# Fitting a nanobody to a Vibrionaceae transcriptional regulator

The target is a transcriptional regulator from Vibrionaceae, or possibly one domain of it: MTLDTWLVSISNWYEAKQYDQIETLETLLYSAPNSVWGPALTDDQSKAIACWLDGCLRVFEHTKYHNTKKAYQTLQYASAKLEVAAFNSAADIDIKDWCLKRLQHLTVLSLEFCNQQQDQSTWNKKAHSLIEMHVKLMASLSWNESLNSSNTPNLMSPH

The starting binder is a nanobody: ELQLVESGGGLVQAGGSLTVSCAASGRLFPMYEFGWSRQAPGKERELVAGINPAAFITYADTVKGRFTISRDNAKNTLYLQMNSLKPEDTAMYYCAAGDGFDILKKPDYWGQGTQVTVSG

Predicted structure:
Amino acid sequence: MTLDTWLVSISNWYEAKQYDQIETLETLLYSAPNSVWGPALTDDQSKAIACWLDGCLRVFEHTKYHNTKKAYQTLQYASAKLEVAAFNSAADIDIKDWCLKRLQHLTVLSLEFCNQQQDQSTWNKKAHSLIEMHVKLMASLSWNESLNSSNTPNLMSPH
Amino acid sequence: ELQLVESGGGLVQAGGSLTVSCAASGRLFPMYEFGWSRQAPGKERELVAGINPAAFITYADTVKGRFTISRDNAKNTLYLQMNSLKPEDTAMYYCAAGDGFDILKKPDYWGQGTQVTVSG
């Protein structure tokens, strides 16, 4: 599916105002073209990634009390796509910054969701894994920021 | 960085109409959720209307059916059309933007405001 065709399809879903038709939205989210996440920054791409993330959050909100597996998978899908985009060296810096901010918000939302579940043995393991991955991600980001800021007078060795 | 400048405020008689505008500067206008908030003297700021990148719109109950929010991504401009104005709509109207999930809770950017005064 092309970016233009995908934008028409997701816009039509929102214009229909039948927000309880989550299965149709899910199909659109998982068929989104790769250009949604960059590397180029265009007005259409900017709209597309924002619509895509809003859609993921709607699937999460719709499913979080009735299908906790799908709810969590949706948050992890969104986080995985944002992580790939944020660490793509070819991507525009504004896309990367936007993705990093949302990734941090999704991590908090995912941890809150895990803590709210009744099956603590399963969901505590997921929460621990999220924290460990987040710490590793932030450590990796600090090294990448050092490399990206090497054009400043403060010199740092690459890893 | 996003900068927001409101315009179009003024004095209007009760029952009248007014449109306020918000010009946004900076990249990524299509990615932002925008909203209008208002603050009457001695009151806390309250959300009036919001519009997300997918054009999903919310309104405060006090303005629903009378106010219309819209956005023009080609002009980087947010609008609030206000009809059937009442004296209780008198307030400073602020444009707000967020690049987060819910502008209603914590906007990242604010304009300086435009005064709307409804007499009668």
């Amino acid at each position: 599916m092309t970016l233009d065709t995908w934008l028409v399809s997701i816009s039509n879903w929102y214009e229909a105002k039948q927000y309880d038709q989550i299965e149709t939205l899910e199909t659109l989210l998982y068929s989104a073209p790769n250009s949604v996440w960059g590397p180029a920054l265009t007005d259409d791409q900017s709209k597309a990634i924002a619509c895509w993330l809003d859609g993921c959050l709607r699937v999460f909100e719709h499913t979080k009390y009735h299908n906790t597996k799908k709810a969590y998978q949706t948050l992890q899908y969104a986080s995985a796509k944002l992580e790939v985009a944020a660490f793509n060296s070819a991507a525009d810096i504004d896309i990367k910054d936007w993705c990093l901010k949302r990734l941090q918000h999704l991590t908090v939302l995912s941890l809150e969701f895990c803590n709210q579940q009744q099956d603590q043995s399963t969901w505590n393991k997921k929460a621990h894994s999220l924290i460990e991955m987040h710490v590793k991600l932030m450590a990796s980001l600090s090294w990448n920021e050092s490399l990206n800021s090497s054009n400043t007078p403060n010199l740092m060795s690459p890893h | 960085e996003l900068q927001l400048v409101e315009s179009g405020g003024g004095l209007v008689q009760a029952g009248g109409s007014l449109t306020v505008s918000c010009a946004a500067s900076g990249r990524l206008f299509p990615m932002y959720e925008f909203g209008w908030s208002r603050q009457a003297p001695g009151k806390e700021r309250e959300l009036v209307a919001g519009i997300n990148p997918a054009a999903f719109i919310t309104y405060a109950d006090t303005v629903k059916g009378r106010f219309t929010i819209s956005r023009d991504n080609a002009k980087n401009t947010l609008y609030l059309q206000m009809n059937s104005l009442k004296p209780e709509d008198t307030a400073m109207y602020y444009c707000a933007a967020g690049d987060g999930f819910d502008i209603l809770k914590k906007p990242d950017y604010w304009g300086q405001g435009t005064q709307v005064t409804v007499s009668g």

The site is mostly helical, with hydrophobic target residues such as Leu57, Trp98 and Leu106 among charged ones such as Asp54, Asp92, Lys101 and Arg102. All three binding loops, CDR1 to CDR3, reach it.

Every structure and binding effect here is computed, and nothing has been measured. Numbering runs sequentially along each chain, not by an antibody scheme. Each round makes substitutions in the current lead, the best nanobody so far.

## CDR1 and CDR3 against the helices

Binder Met31 rests against target Ser46, Ile49 and Trp98, while binder Phe101 meets target Leu53, Leu57, His105 and Leu106. Would we regret ordering Met31Tyr/Phe101Tyr? Probably, since predicted binding gets worse. No reliable pose emerges. Added bulk or hydroxyl groups may suit these largely nonpolar spots poorly, but neither substitution can be blamed alone.

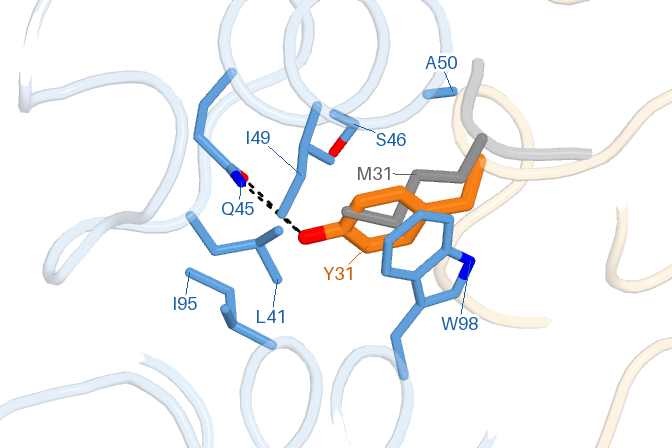
Met31Tyr near target Ser46, Ile49 and Trp98, with the old side chain gray, the new one orange and target residues blue. In every panel, a dashed line is a polar contact in that particular model; the discussion ignores those that don't recur across predictions.

Binder Leu28 touches target Leu41 and Asp94, and binder Gly100 just grazes target Arg102 and His105. Does Leu28Phe/Gly100Asn improve on the current lead? No, modelled binding declines. The nanobody's placement is too uncertain to assign contacts. Both residues grow, so crowding is one possible cause.

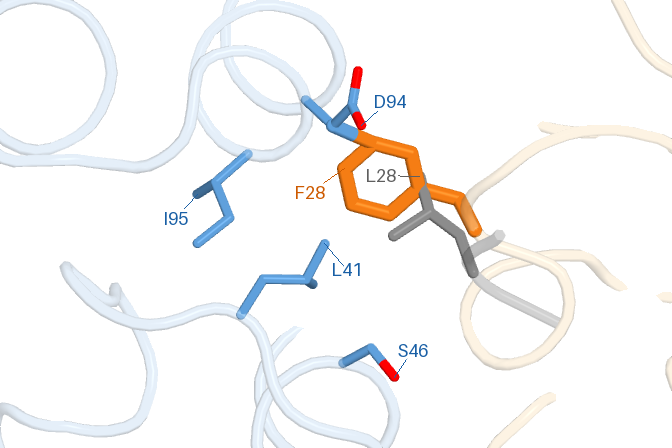
Leu28Phe beside target Leu41, Asp94 and Ile95.

Is Met31Asn, alone at the contact with target Ser46, Ile49 and Trp98, good or bad for binding? Bad, according to the prediction, and no dependable complex forms. A short polar amide probably cannot replace methionine's flexible, greasy reach.

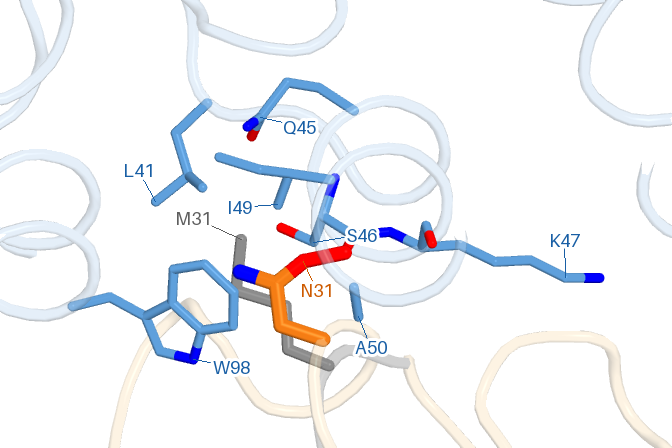
Met31Asn among target Ser46, Ile49, Ala50 and Trp98.

Next door, binder Pro30 lies against target Asp43, Ser46 and Lys47. Is Pro30Met an order we would regret? No, predicted binding improves, and this becomes the current lead. Met30 touches target Asp43 and Ser46, so new partners do not explain the gain. Methionine may fit the surface better or let the loop relax.

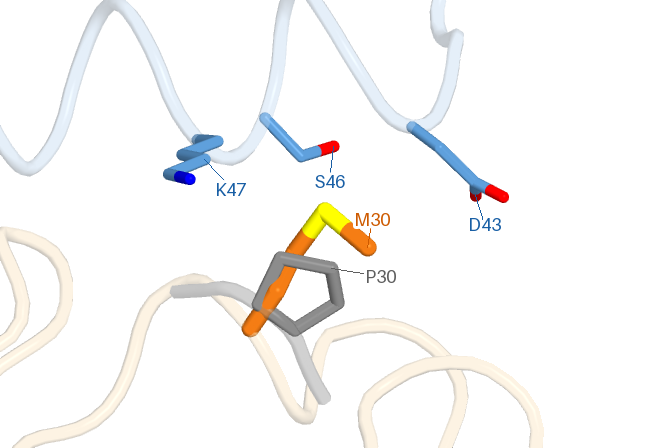
Pro30Met beside target Asp43, Ser46 and Lys47.

Met30Pro/Lys106Arg restores proline by target Asp43 and Ser46 and changes a CDR3 lysine that has no lasting target contact. Does it bind better than the current lead? No, computed binding falls. Pro30 regains target Lys47, binder Arg106 finds no steady partner, and binder Phe101 loses target Leu53. Undoing the methionine gain plausibly contributes, though the arginine may too.

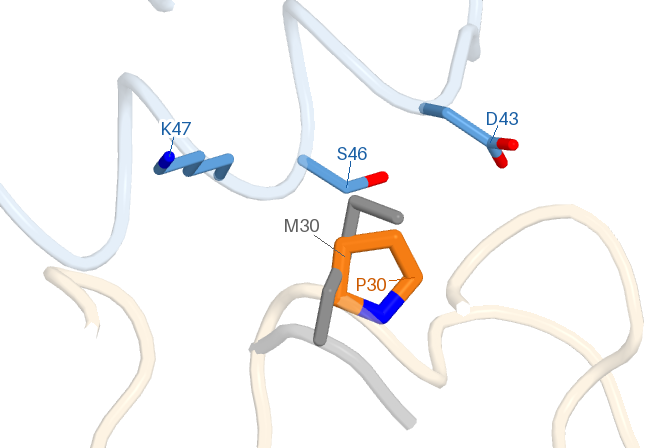
Met30Pro with target Asp43, Ser46 and Lys47.

## CDR2 and its neighboring loops

In the current lead, Phe56 of CDR2 leans on target Tyr14, Tyr19 and Arg58, while binder Gly100 brushes target His105. Good or bad for binding: Phe56Ser/Gly100Pro? Neither, as the prediction is about level, so the lead stays.

Ser56 hydrogen-bonds to target Arg58, and Pro100 makes no persistent contact. Binder Arg27 and Met31 pick up target Leu41 and Ile49 respectively, and binder Asp108 forms a salt bridge to target Arg102, while Phe101 loses target Leu53. Gains and losses may cancel.

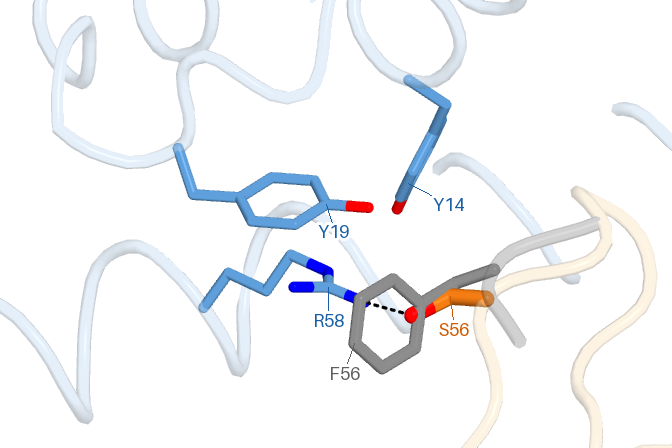
Phe56Ser near target Tyr14, Tyr19 and Arg58.

The lead's Met31 nestles against target Ser46, Ile95 and Trp98, with its Gly100 still skimming target His105. Would we regret Met31Lys/Gly100Leu? Very likely, because predicted binding is far worse. There is no trustworthy pose to inspect. Burying a charge could be costly, as could replacing a flexible glycine with bulky leucine.

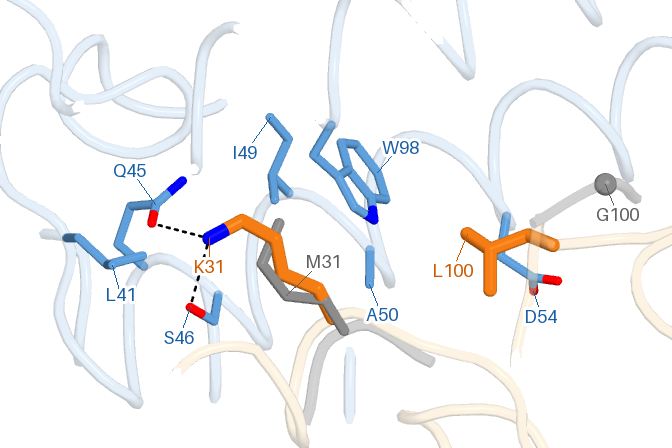
Met31Lys/Gly100Leu with target Ser46, Ile49, Asp54 and Trp98.

Binder Pro53, in CDR2, sits on target Ala50. Does Pro53Val bind better than the current lead? No, modelled binding drops sharply, and the pose is unresolved. Proline's ring restrains the backbone, and with the rest of this loop unchanged, that restraint may be needed.

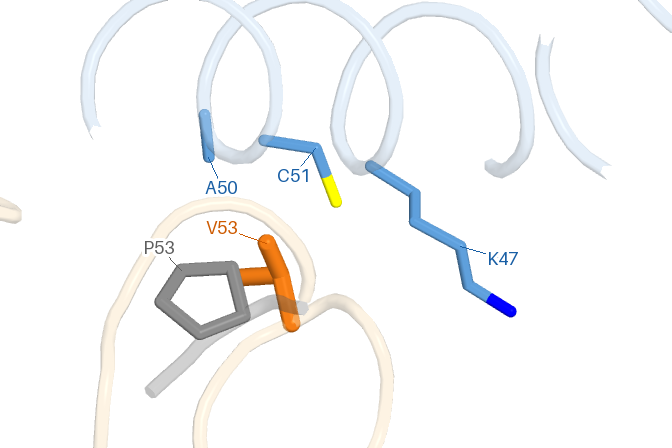
Pro53Val beside target Lys47, Ala50 and Cys51.

In CDR3, the lead's Phe101 spans target Leu53, Leu57, Arg102, His105 and Leu106. Is Phe101Ile good or bad? Bad for predicted binding. Isoleucine keeps only target Leu57 and His105, suggesting that this patch needs the ring's breadth as well as its hydrophobicity.

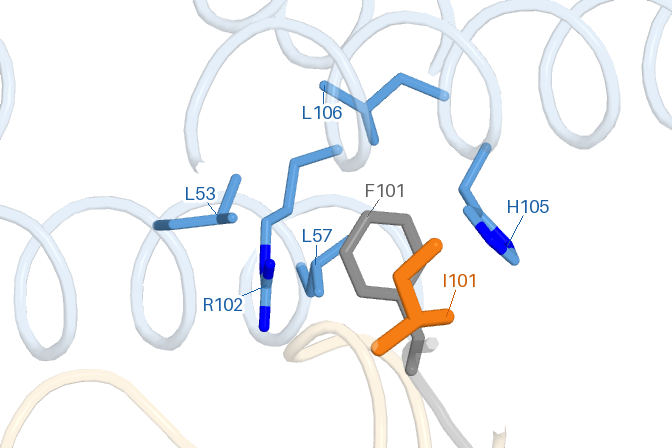
Phe101Ile against target Leu53, Leu57, Arg102, His105 and Leu106.

Pro53Val/Ile57Pro replaces the proline on target Ala50 and puts one at a CDR2 position with no stable target contact. Would we regret this order? No, predicted binding improves greatly, and both substitutions join Met30 in the current lead.

Val53 touches target Ala50 and Cys51, while Pro57 has no steady partner. Binder Met31 gains target Ala50 and a backbone hydrogen bond to target Trp98. Binder Phe56 reaches target Lys17, although Phe101 loses target Leu53.

Valine alone fares badly in the same background, so Pro57 makes the difference, perhaps by restoring loop stiffness from a new position. Whether Pro57 would help without Val53 is untested.

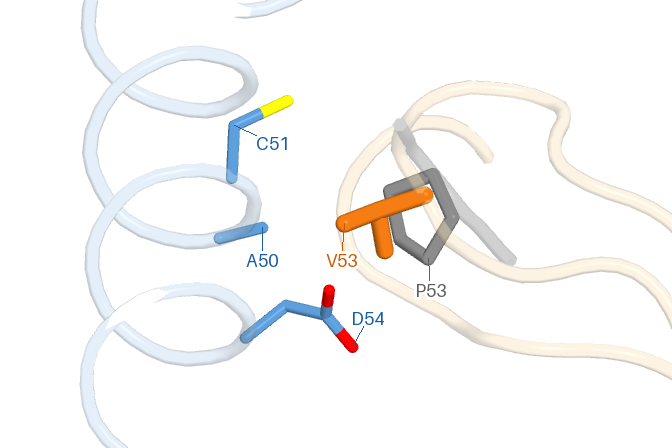
Pro53Val near target Ala50, Cys51 and Asp54.

## The CDR3 flank and the CDR1 contact

Binder Lys106 still has no settled contact with the target. Does Lys106Arg alone improve on the current lead? No, computed binding is much weaker. Arg106 has no steady partner either, but other contacts shift. Binder Phe56 loses target Lys17, binder Gly98 loses its backbone hydrogen bond to target Arg102, and binder Asp99 moves its packing from target Lys101 to Arg102. The effect seems indirect, and local contacts do not explain it.

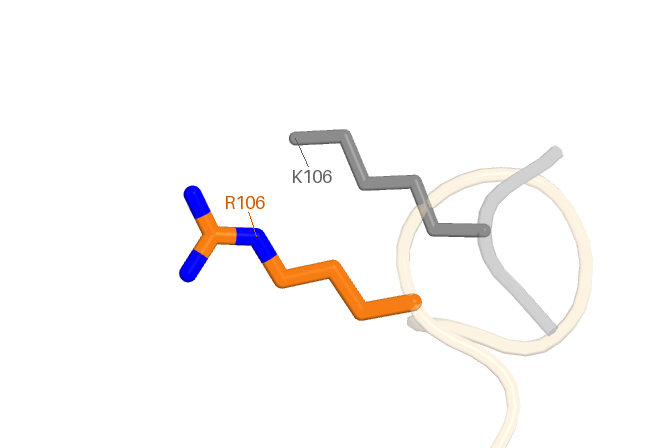
Lys106Arg, with no target residue close enough to draw.

The lead's Met30 now covers target Asp43, Ser46 and Lys47. Good or bad: Met30Pro? Very bad, the prediction says. Proline keeps only target Ser46 and Lys47. Target Trp98 loses its hydrogen bond with binder Met31 and its contact with binder Tyr32, while binder Leu28 trades target Ile95 for Leu41. Proline probably bends CDR1 into a less suitable shape.

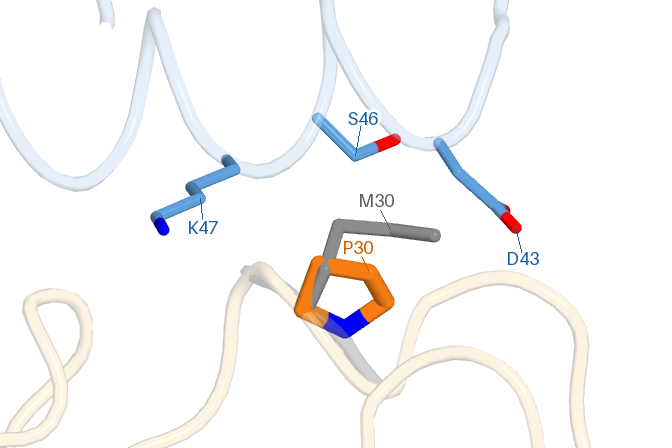
Met30Pro facing target Asp43, Ser46 and Lys47.

## The polar contact at target Asp54

Binder Asn52, in CDR2, hydrogen-bonds to target Asp54. Is Asn52Thr something we would regret ordering? Very probably, as expected binding is far worse. No convincing pose results. Threonine can donate a hydrogen bond, but its shorter, branched side chain may not reach.

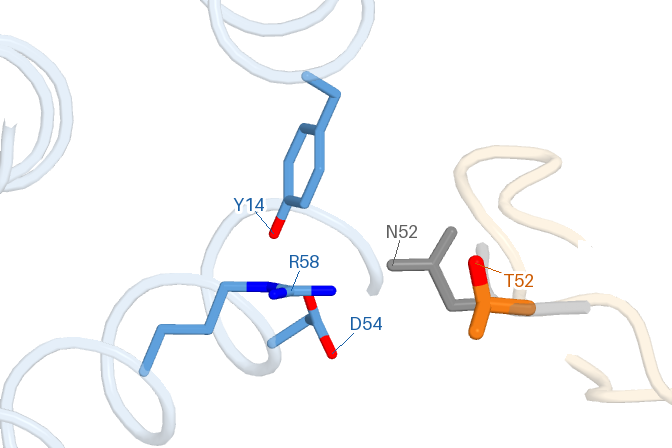
Asn52Thr near target Tyr14, Asp54 and Arg58.

Asn52Asp keeps the shape of the side chain bonded to target Asp54 but changes its charge. Does it beat the current lead? No, predicted binding declines steeply, again without a reliable pose. Aspartate lacks the amide's donor group and would likely repel the target's carboxylate.

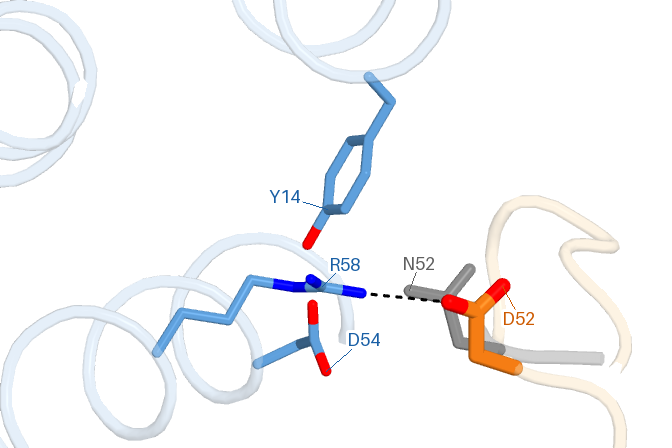
Asn52Asp near target Tyr14, Asp54 and Arg58.

## CDR1 together with the CDR3 flank

With Val53 and Pro57 in place, binder Met30 contacts target Asp43, Ser46 and Lys47, and binder Lys106 has no regular partner. Is Met30Pro/Lys106Arg good or bad here? Bad, with a large predicted loss.

Pro30 retains only target Ser46, and Arg106 stays unengaged. Binder Met31 loses target Ala50 and the hydrogen bond to target Trp98. New contacts from binder Arg27, Leu28 and Asp99 apparently fail to compensate, consistent with each substitution's poor showing alone.

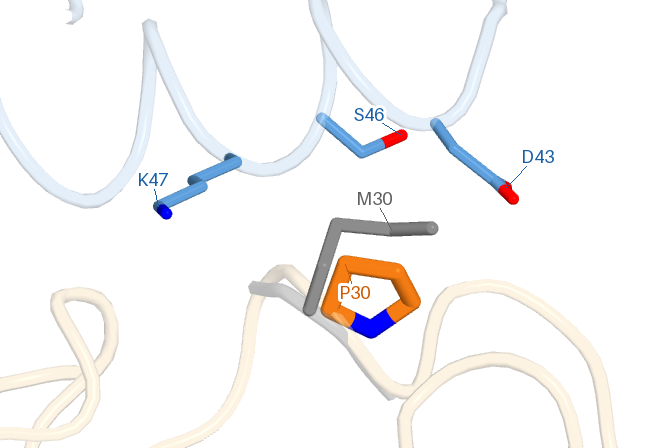
Met30Pro alongside target Asp43, Ser46 and Lys47.

## The whole interface

The best design overall carries Pro30Met/Pro53Val/Ile57Pro: ELQLVESGGGLVQAGGSLTVSCAASGRLFMMYEFGWSRQAPGKERELVAGINVAAFPTYADTVKGRFTISRDNAKNTLYLQMNSLKPEDTAMYYCAAGDGFDILKKPDYWGQGTQVTVSG

It is predicted to bind far better than the starting nanobody, with moderate confidence in the modelled interface.

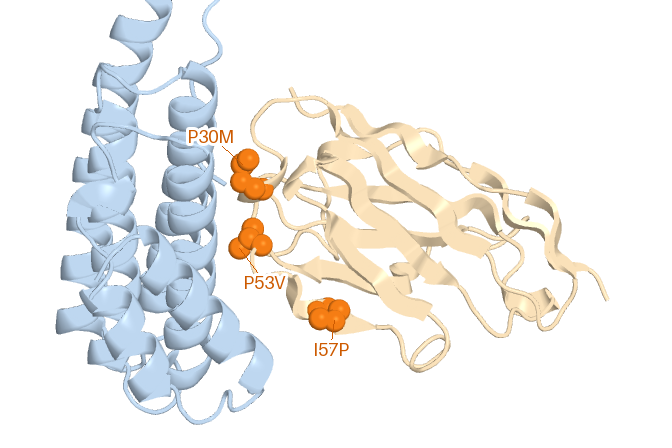
The final complex, with the target pale blue, the binder pale orange and side chains that differ from the start as orange spheres.

So what does this target want? In CDR1, the predictions favor methionine at position 30, against target Asp43, Ser46 and Lys47, and at 31, beside target Trp98. In CDR2, they favor the neutral amide of Asn52 facing target Asp54, and Val53 on target Ala50 and Cys51, provided binder Pro57 accompanies it. In CDR3, they favor the broad ring of Phe101 on the patch around target Leu57 and His105.

Salt bridges from binder Arg27 to target Asp92, and from binder Asp99 to target Lys101 and Arg102, also support the modelled interface, though no round tests them. Binder Phe56 looks more negotiable, at least when changed along with Gly100.

The predictions argue against proline at binder position 30, asparagine at 31, threonine or aspartate at 52, valine at 53 on its own, and isoleucine at 101. Tyrosine and lysine at 31 are suspect too, but appear only in pairs. They also favor keeping binder Lys106, where even a conservative change carries a large predicted cost despite the lack of steady target contact.